# Reading an Antibody Interface: Hsp20/alpha Crystallin Family Protein

The target is a bacterial Hsp20/alpha crystallin family protein, possibly one domain of it.

Target sequence: MHPETIAEIEREIARLRRRHAALMREWPDARELVARWAAEATGLCWFVPLEDVVESDIDVEITSEVLVVRAERTWPEPAVLVGILPVPRGFDPEHAVIRFTRETLEVRVRRIHPGTT

Starting antibody, VH and VL, each numbered sequentially: VH: EVQLVESGGGVVQPGRSLRLSCAASGFDLGKRSMHWVRQAPGKGLEWVAVIRDNFDKAYYADSVKGRFTISRDNSKSTLYLQMNNLRAEDTAVYYCARQRPPPNPRNLFNYGALDYWGQGTLVTVSS VL: QSVLTQPPSVSAAPGQKVTISCSGSSSNIEYGSVSWYQQLPGTAPKLLIYDDSKRPSGIPDRFSGSKSGTSATLGITGLQTGDEADYYCGTGGLFPIQRVFGGGTKLTVL

In silico complex, binder last:
């Protein structure tokens, strides 16, 4: 992906994170997840570390604007973990690909194709 | 054609138990998130529970948590609601409802609306 | 009270237009997915609108949905006496799985 396009995505994610910051206040008992993204040839991937979480206790909801990761950890100490992550314009959340391996959740969204962007 | 038919309602005393059934046809029950929604006489709709298409993870309204259990037997194409320690405020018509398919099978926040509803079964809890 | 607030009743004459509002929050309406249900007297609810504004097959285009901020609106044009029913908004929010419904709006066609 072109470096200028990556920079635009980075700015949009930062802007959307600021806009969505108030949503975490509606979950006062949850811990906020730390997540990272990377550009790929055909889209972007969110990486969400989820230590001590079993796959069946992970839920992901993707809308046109946000990706929500909710995980319940039952041991060693019970916790609800939440990540509210932006989906920039020009990506297809409806056909996101989700994989959980080695305590990391990967959520891939592809760029919209053909030509509507 | 999609059909949902609830059964198992009746009159019971407080503190007793009932199990509701919802017979599903026209779709693969195990591949859809399924809900129970209730409506007290003359009142609005109240969501009760969901069983997710993802690992059969179940969630409950606070008003029923710890007393009600949603489950299903996909080989019988039947959804269940086990209701324990019933109270007068549980008196309602109970509907089973099917969620629209999510774009991703691991959706949590019920992105999809309830696209098919059964006709309901009445539960009356009175002494 | 319901987390989603609807007017308890609305009325209009046949052939007219009516709107039904649904007020909520960022977590349930603004960043959630809004649906609308029609409940005719003595029947189960029926889906009218999903994903804020989409109609299932078989729902006429005189039913419309829209969303702005923390508020959603169901519009009904060309009112018919058969539209007399209770209408509910509903949403799944971004919080722990709980589907919420509005308190319902009784539509009377005079």
């Amino acid at each position: 992906m072109h470096p200028e396009t990556i920079a635009e995505i980075e700015r949009e994610i930062a802007r959307l994170r600021r806009r969505h910051a108030a949503l975490m206040r509606e979950w006062p008992d949850a811990r906020e997840l730390v997540a990272r993204w990377a550009a790929e040839a055909t889209g972007l991937c969110w990486f969400v570390p989820l230590e001590d979480v079993v796959e069946s206790d992970i839920d992901v909801e993707i809308t046109s604007e946000v990706l929500v990761v909710r995980a319940e950890r039952t041991w060693p100490e019970p916790a609800v973990l939440v990540g509210i992550l932006p989906v920039p314009r020009g990506f297809d959340p409806e056909h996101a690909v989700i994989r959980f391996t080695r305590e990391t959740l990967e959520v891939r969204v592809r760029r919209i194709h053909p030509g509507t962007t | 054609e999609v059909q949902l038919v609830e059964s198992g309602g009746g009159v019971v005393q407080p503190g007793r138990s009932l199990r509701l059934s919802c017979a599903a046809s026209g779709f693969d029950l195990g591949k859809r998130s399924m809900h129970w929604v209730r409506q007290a006489p003359g009142k609005g709709l109240e969501w009760v529970a969901v069983i997710r298409d993802n690992f059969d993870k179940a969630y409950y309204a606070d008003s029923v948590k710890g007393r009600f259990t949603i489950s299903r037997d996909n080989s019988k194409s039947t959804l269940y609601l086990q209701m324990n320690n019933l109270r007068a405020e549980d008196t309602a018509v109970y509907y089973c409802a099917r969620q629209r398919p999510p774009p991703n099978p691991r959706n949590l926040f019920n992105y999809g609306a309830l696209d098919y509803w059964g006709q309901g079964t009445l539960v009356t809890v009175s002494s | 009270q319901s987390v989603l607030t609807q007017p308890p009743s609305v009325s209009a004459a046949p052939g007219q237009k009516v709107t039904i509002s649904c007020s909520g929050s960022s977590s349930n309406i603004e960043y959630g997915s809004v649906s609308w249900y029609q409940q005719l007297p003595g029947t189960a609810p029926k889906l009218l609108i999903y994903d804020d504004s989409k109609r299932p097959s078989g729902i006429p285009d005189r039913f419309s949905g829209s969303k702005s901020g923390t508020s959603a609106t169901l519009g009904i044009t060309g009112l018919q006496t058969g539209d007399e029913a209770d209408y509910y908004c509903g949403t799944g929010g971004l919080f722990p799985i709980q589907r919420v419904f509005g308190g319902g709006t009784k539509l009377t066609v005079l």

Everything below is computed, not measured: a structure prediction model supplies the poses, and its interface score, not a laboratory assay, decides how each variant fares.

## Trial 1

What happens when VH N107S, VL Y31F and VL F95I are made together in the starting design? N107 shares a backbone-to-backbone hydrogen bond with the target's V60. Y31 hydrogen-bonds to R19 and lies against H20, L23 and E65, while F95 rests on W27.

The variant scores above the starting design and becomes the current lead, carrying all three mutations. F31 still covers R19, H20, L23 and E65, and its backbone now hydrogen-bonds to T63. I95 touches V68 and V82 as well as W27, whereas S107 makes only light contact with A96 and I98. The compact, nonpolar I95 may suit this greasy patch, but the trial can't separate its effect from the other two.

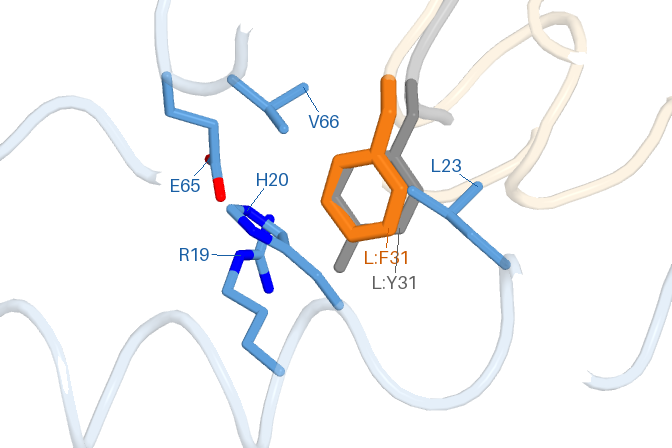
VL Y31F beside the target's R19, H20, L23, E65 and V66, with the old side chain in gray, the new one in orange and the target residues in blue. In every panel, a dashed line is a polar contact in that particular model; the text counts only contacts that most of the models share.

## Trial 2

How does the current lead respond to VH Y59D plus VL L94G? Y59 hydrogen-bonds to the target's own D59 and lies against it. L94 covers E61 and V68.

This pair scores far below the current lead, which stays as it was. The model no longer places either new residue with confidence, so there are no new contacts to read. One likely problem is charge: D59 in VH would bring a second negative group towards the target's D59. Glycine also removes the side chain that covered V68, and the two effects can't be told apart here.

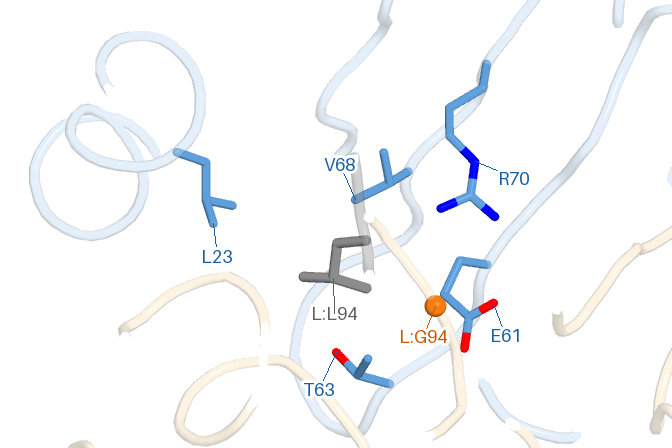
VL L94G laid onto the earlier design's pose, near the target's L23, E61, T63, V68 and R70.

## Trial 3

Suppose VH Y111Q and VL I97N enter the current lead. Do they help or hurt? Y111 has only slight contact with the target's E61, and I97 sits against D59 and R70.

Neither, to any clear degree: the variant scores level with the current lead, which is kept. Q111 lies against E61 and hydrogen-bonds to it through its backbone, while N97 has no steady contact. Elsewhere, VH K57 moves its salt bridge from D57 to D59, VL P96 reaches R70, and VH F109 lets go of I62. Gains and losses may simply offset each other.

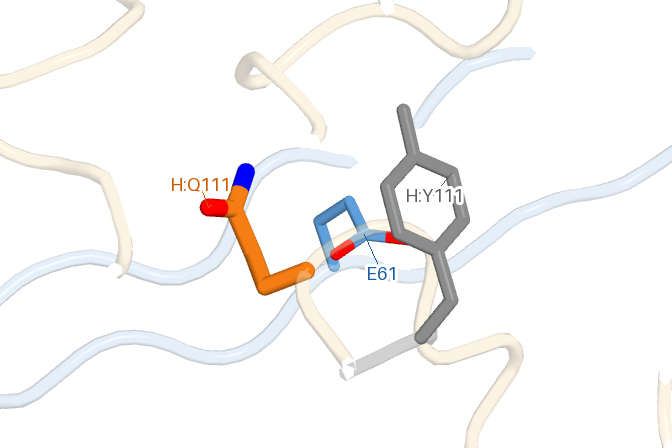
VH Y111Q at the target's E61, with the old binder laid onto the new pose.

## Trial 4

What do VH F109N and VL S27N do to the current lead? F109 lies against the target's I62. S27 hydrogen-bonds to E26 through both its backbone and its side chain.

The pair scores above the current lead and replaces it, so both mutations are carried forward. N109 now hydrogen-bonds to E61 through its backbone. N27 keeps its backbone bond to E26 and lies against that residue. Nearby, the side chain of VH S107 bonds to the backbone of I62, and Y111 settles on E61. Asparagine is smaller than phenylalanine, which may let this loop sit closer, though the share owed to S27N is unknown.

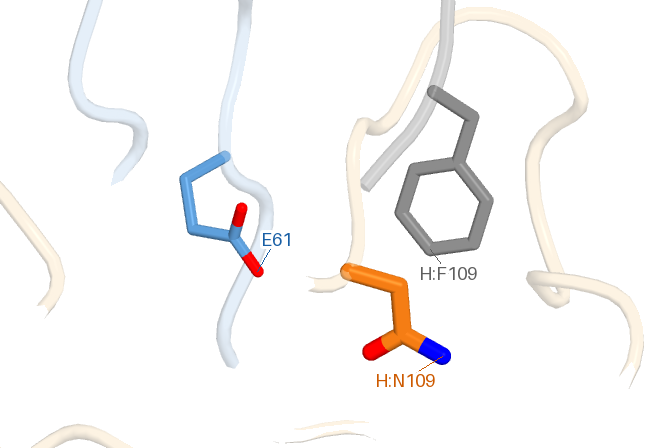
VH F109N near the target's E61, with the old binder laid onto the new pose.

## Trial 5

Can the current lead take VL F31H together with VL I97F? F31 spreads over the target's R19, H20, L23 and E65, and I97 rests on R70.

It scores far below the current lead, so neither mutation is kept. H31 holds on to H20 and L23 only, and F97 finds no steady contact. VH R106 also loses its salt bridge with E55, and VL S25 and S26 lose their hydrogen bonds to E26. Histidine is more polar than phenylalanine, so it may be a poorer cover for L23. The larger F97 could equally be at fault.

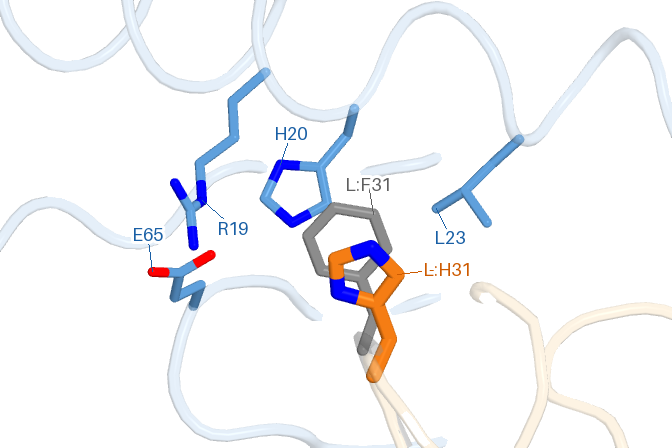
VL F31H beside the target's R19, H20, L23 and E65.

## Trial 6

What follows from VH N104S and VL G93E in the current lead? N104 touches the target's I62, and its side chain hydrogen-bonds to the backbone of E94 and A96. G93 has no steady contact.

The variant scores above the current lead and takes its place with both mutations. S104 keeps the bond to the backbone of A96 and leans on H95, while E93 still touches nothing steadily. VH P103 gains I62, and R106 trades its salt bridge with E55 for side-chain bonds to the backbone of E55 and I58. The smaller serine may leave P103 room to reach I62. What E93 adds, the contacts don't show.

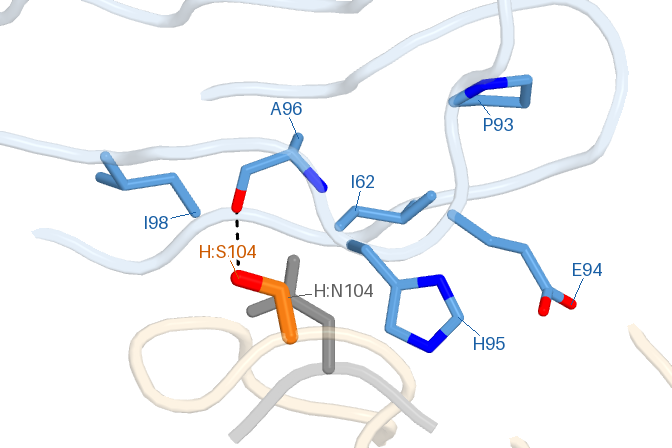
VH N104S near the target's I62, P93, E94, H95, A96 and I98.

## Trial 7

Now VH Y59F, VH Y111H and VL L94R go into the current lead. Y59 hydrogen-bonds to the target's D59, and Y111 lies on E61. L94 covers W27, E61 and V68, with a backbone hydrogen bond to R70. What does the model make of the trio?

The score falls far below that of the current lead, which remains. F59 makes only light contact, H111 hydrogen-bonds to E61, and R94 adds a salt bridge with E61 while keeping W27, V68 and its backbone bond. VH K57, however, loses its salt bridge with E72. A charged side chain among W27 and V68, close to the like-charged R70, may cost more than the new salt bridge returns, though three mutations share the result.

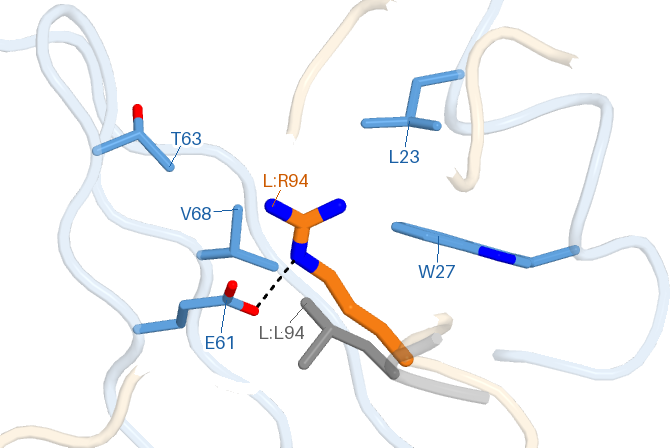
VL L94R beside the target's L23, W27, E61, T63 and V68.

## Trial 8

Does the current lead tolerate VH P101R and VL N27S? P101 has no steady contact with the target, and N27 lies against E26.

No: the pair scores far below the current lead, and both mutations are dropped. R101 still touches nothing steadily, and S27 hydrogen-bonds to E26. The changes appear elsewhere, where VH P103 and S107 both lose I62 and VL F31 exchanges V66 for E65. Contacts at the two mutated positions don't explain so large a drop.

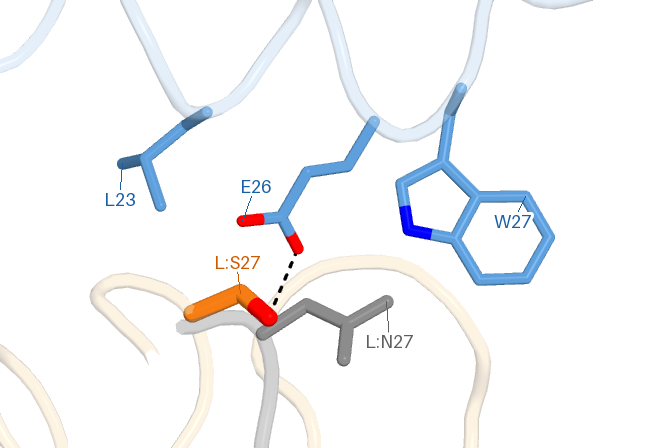
VL N27S near the target's L23, E26 and W27.

## Trial 9

How do VH S104D, VH S107Y and VL I97D fare in the current lead? S104 leans on the target's H95, and its side chain hydrogen-bonds to the backbone of A96. S107 touches I62, and I97 rests on R70.

The trio scores far below the current lead, which is unchanged. None of the three new residues is placed confidently, so the new contacts can't be read. Tyrosine is much larger than serine and may not fit at position 107, but the other two mutations could also be responsible.

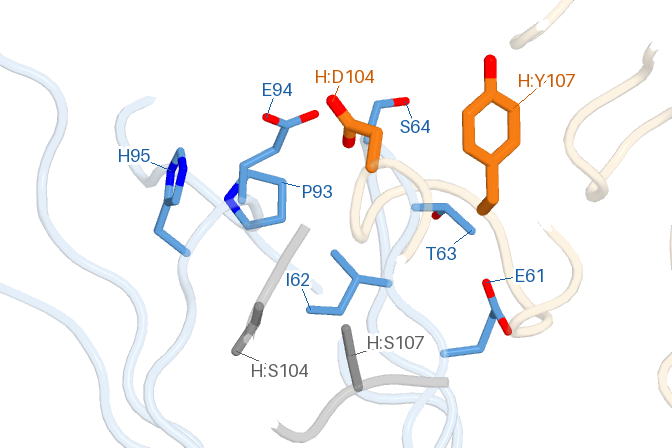
VH S107Y and S104D laid onto the earlier design's pose, near the target's E61, I62, T63, S64, P93, E94 and H95.

## Trial 10

What if VH P103L and VH L108P are made in the current lead? P103 touches the target's I62 and E94 and shares a backbone-to-backbone hydrogen bond with H95. L108 lies on D59 and shares one with V60.

Together they score far below the current lead, so it stands. L103 keeps only E94, P108 touches V60, and both backbone pairings disappear. R106 also loses its bonds to the backbone of E55 and I58, along with its contact with I98. Proline's backbone is stiffer and less able to hydrogen-bond, which may explain the loss at 108.

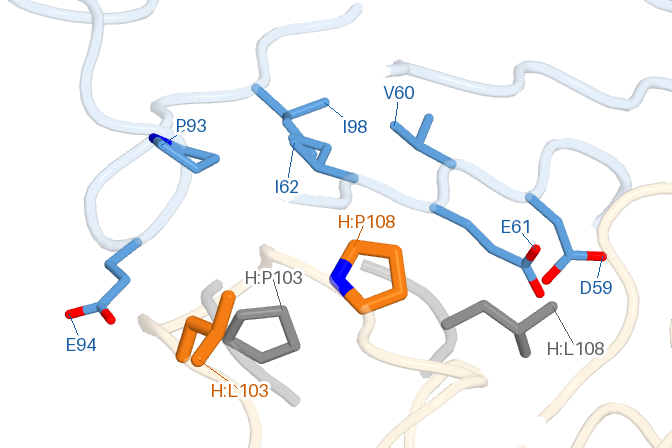
VH L108P and P103L near the target's D59, V60, E61, I62, P93, E94 and I98.

## Trial 11

Would VL F31Y and VL I97Q suit the current lead? F31 now nestles against the target's L23, T63, V66 and V68, and I97 rests on R70.

The variant scores far below the current lead, and neither mutation is kept. Y31 retains only L23. Q97 gains a hydrogen bond to D59 and still touches R70. In VH, P103 loses I62, and R106 loses its bonds to the backbone of E55 and I58. Tyrosine's added hydroxyl may be unwelcome among these mostly nonpolar neighbors, though I97Q may contribute.

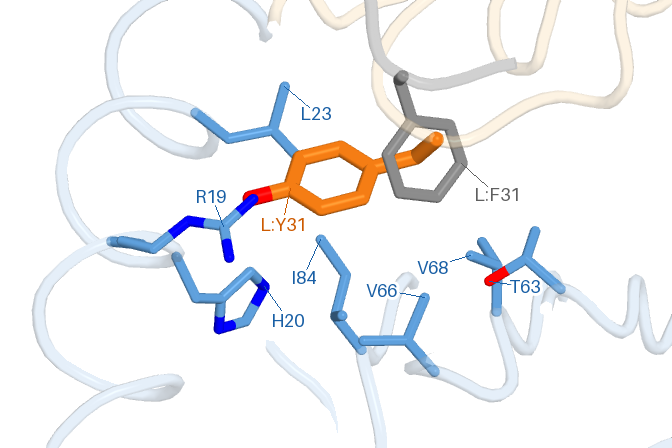
VL F31Y beside the target's R19, H20, L23, T63, V66, V68 and I84.

## Trial 12

What is the effect of VH Y59N and VH S104N on the current lead? Y59 hydrogen-bonds to the target's D59. S104 leans on H95 and bonds to the backbone of A96.

The score is about equal, and the current lead is kept. N59 has no steady contact. N104 touches I62, and its side chain bonds to the backbone of both E94 and A96. P103 loses I62, while K57 loses E72 but bonds to the backbone of S56. The extra bonds may roughly pay for what is lost.

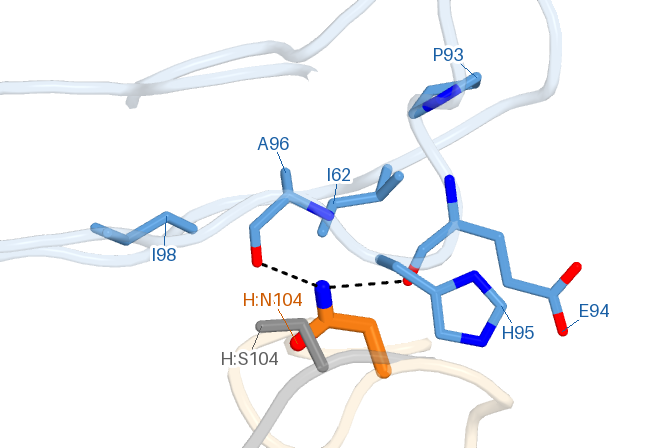
VH S104N near the target's I62, P93, E94, H95, A96 and I98.

## Trial 13

How does the current lead cope with VH S104I and VH R106H? S104 touches H95 and bonds to the backbone of A96. R106 bonds through its side chain to the backbone of E55 and I58, and lies against I98.

The pair scores below the current lead, which holds its place. I104 gathers I62, E94 and A96, but H106 has no steady contact, and P103 loses E94. Both mutations give up side-chain hydrogen bonds to the target's backbone, a likely reason for the lower score.

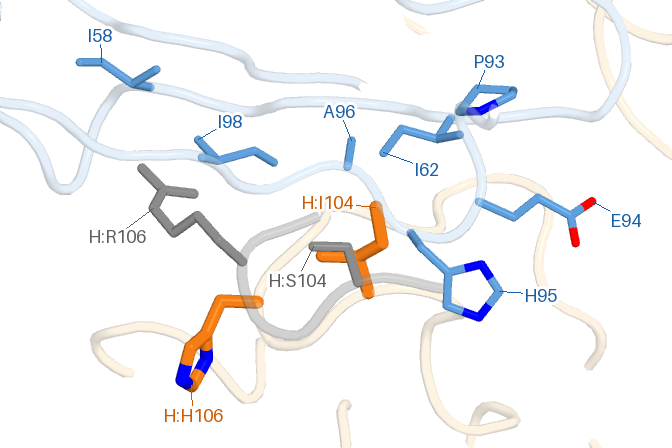
VH S104I and R106H near the target's I58, I62, P93, E94, H95, A96 and I98.

## Trial 14

Finally for this lead, what do VH Y59T, VL L94F and VL P96L bring? Y59 hydrogen-bonds to the target's D59. L94 covers W27, E61 and V68 and bonds to R70 through its backbone. P96 has slight contact with R70.

The trio scores below the current lead, and none of it is kept. F94 touches W27, E61, V68 and R70 but loses the backbone bond, which I95 takes up instead. T59 and L96 have no steady contact, F31 loses V66, and I95 loses V80. The bulkier F94 may disturb its neighbors, though the trio can't be untangled.

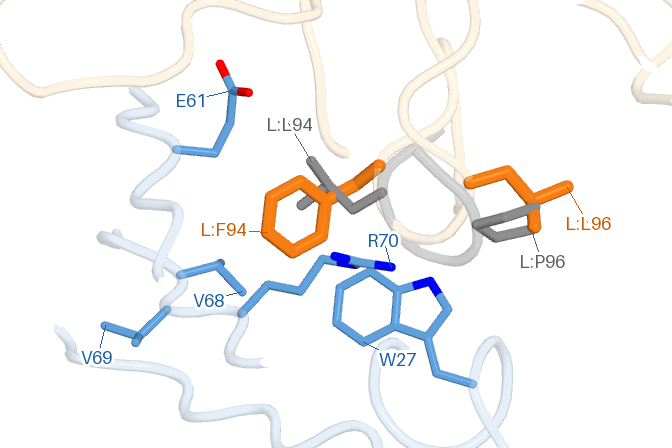
VL L94F and P96L near the target's W27, E61, V68, V69 and R70.

## The overall best

The best design is the lead set in trial 6, and it scores far above the starting design. It carries VH N104S, N107S and F109N, and VL S27N, Y31F, G93E and F95I.

Final antibody, VH and VL: VH: EVQLVESGGGVVQPGRSLRLSCAASGFDLGKRSMHWVRQAPGKGLEWVAVIRDNFDKAYYADSVKGRFTISRDNSKSTLYLQMNNLRAEDTAVYYCARQRPPPSPRSLNNYGALDYWGQGTLVTVSS VL: QSVLTQPPSVSAAPGQKVTISCSGSSNNIEFGSVSWYQQLPGTAPKLLIYDDSKRPSGIPDRFSGSKSGTSATLGITGLQTGDEADYYCGTGELIPIQRVFGGGTKLTVL

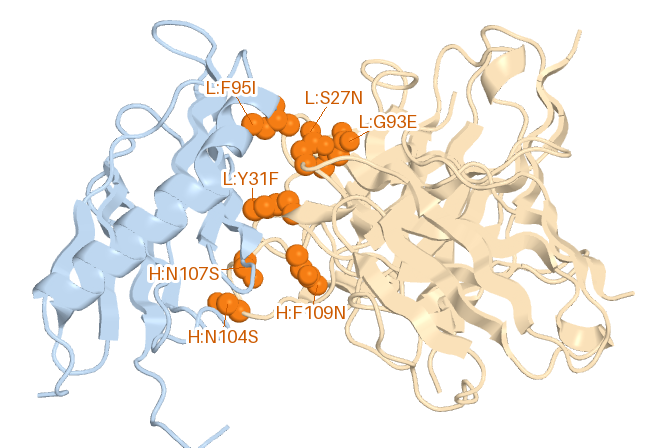
The whole final complex, with the target in pale blue, the binder in pale orange and the side chains that differ from the start as orange spheres.

## What this target wants from a binder

The predictions favor a nonpolar VL surface over the target's L23, W27, V66, V68, V80 and V82. Phenylalanine at 31, leucine at 94 and isoleucine at 95 supply it. Histidine or tyrosine at 31, and glycine, arginine or phenylalanine at 94, appear only in variants that score lower, always with other mutations.

In VH, position 104 favors a small polar residue that can bond to the backbone of A96: serine and asparagine both serve, while aspartate and isoleucine occur in lower-scoring variants. R106 is worth keeping for its bonds to the backbone of E55 and I58, as are P103 and L108 for their backbone pairings. Serine at 107 and asparagine at 109 belong to the best design, and bulky tyrosine at 107 is a risk.

The target's acidic residues call for positive partners. In the final model, VH R52 pairs with D59, and K57 with D57 and E72, though neither was varied. Added negative charge nearby, as in Y59D, is best avoided. Y59 itself looks replaceable, since Y59N with S104N scores level. VL I97 is less settled: asparagine came with a level score, but phenylalanine, aspartate and glutamine came with much lower ones. Finally, a position without contacts isn't automatically free to change, as the variant containing P101R warns.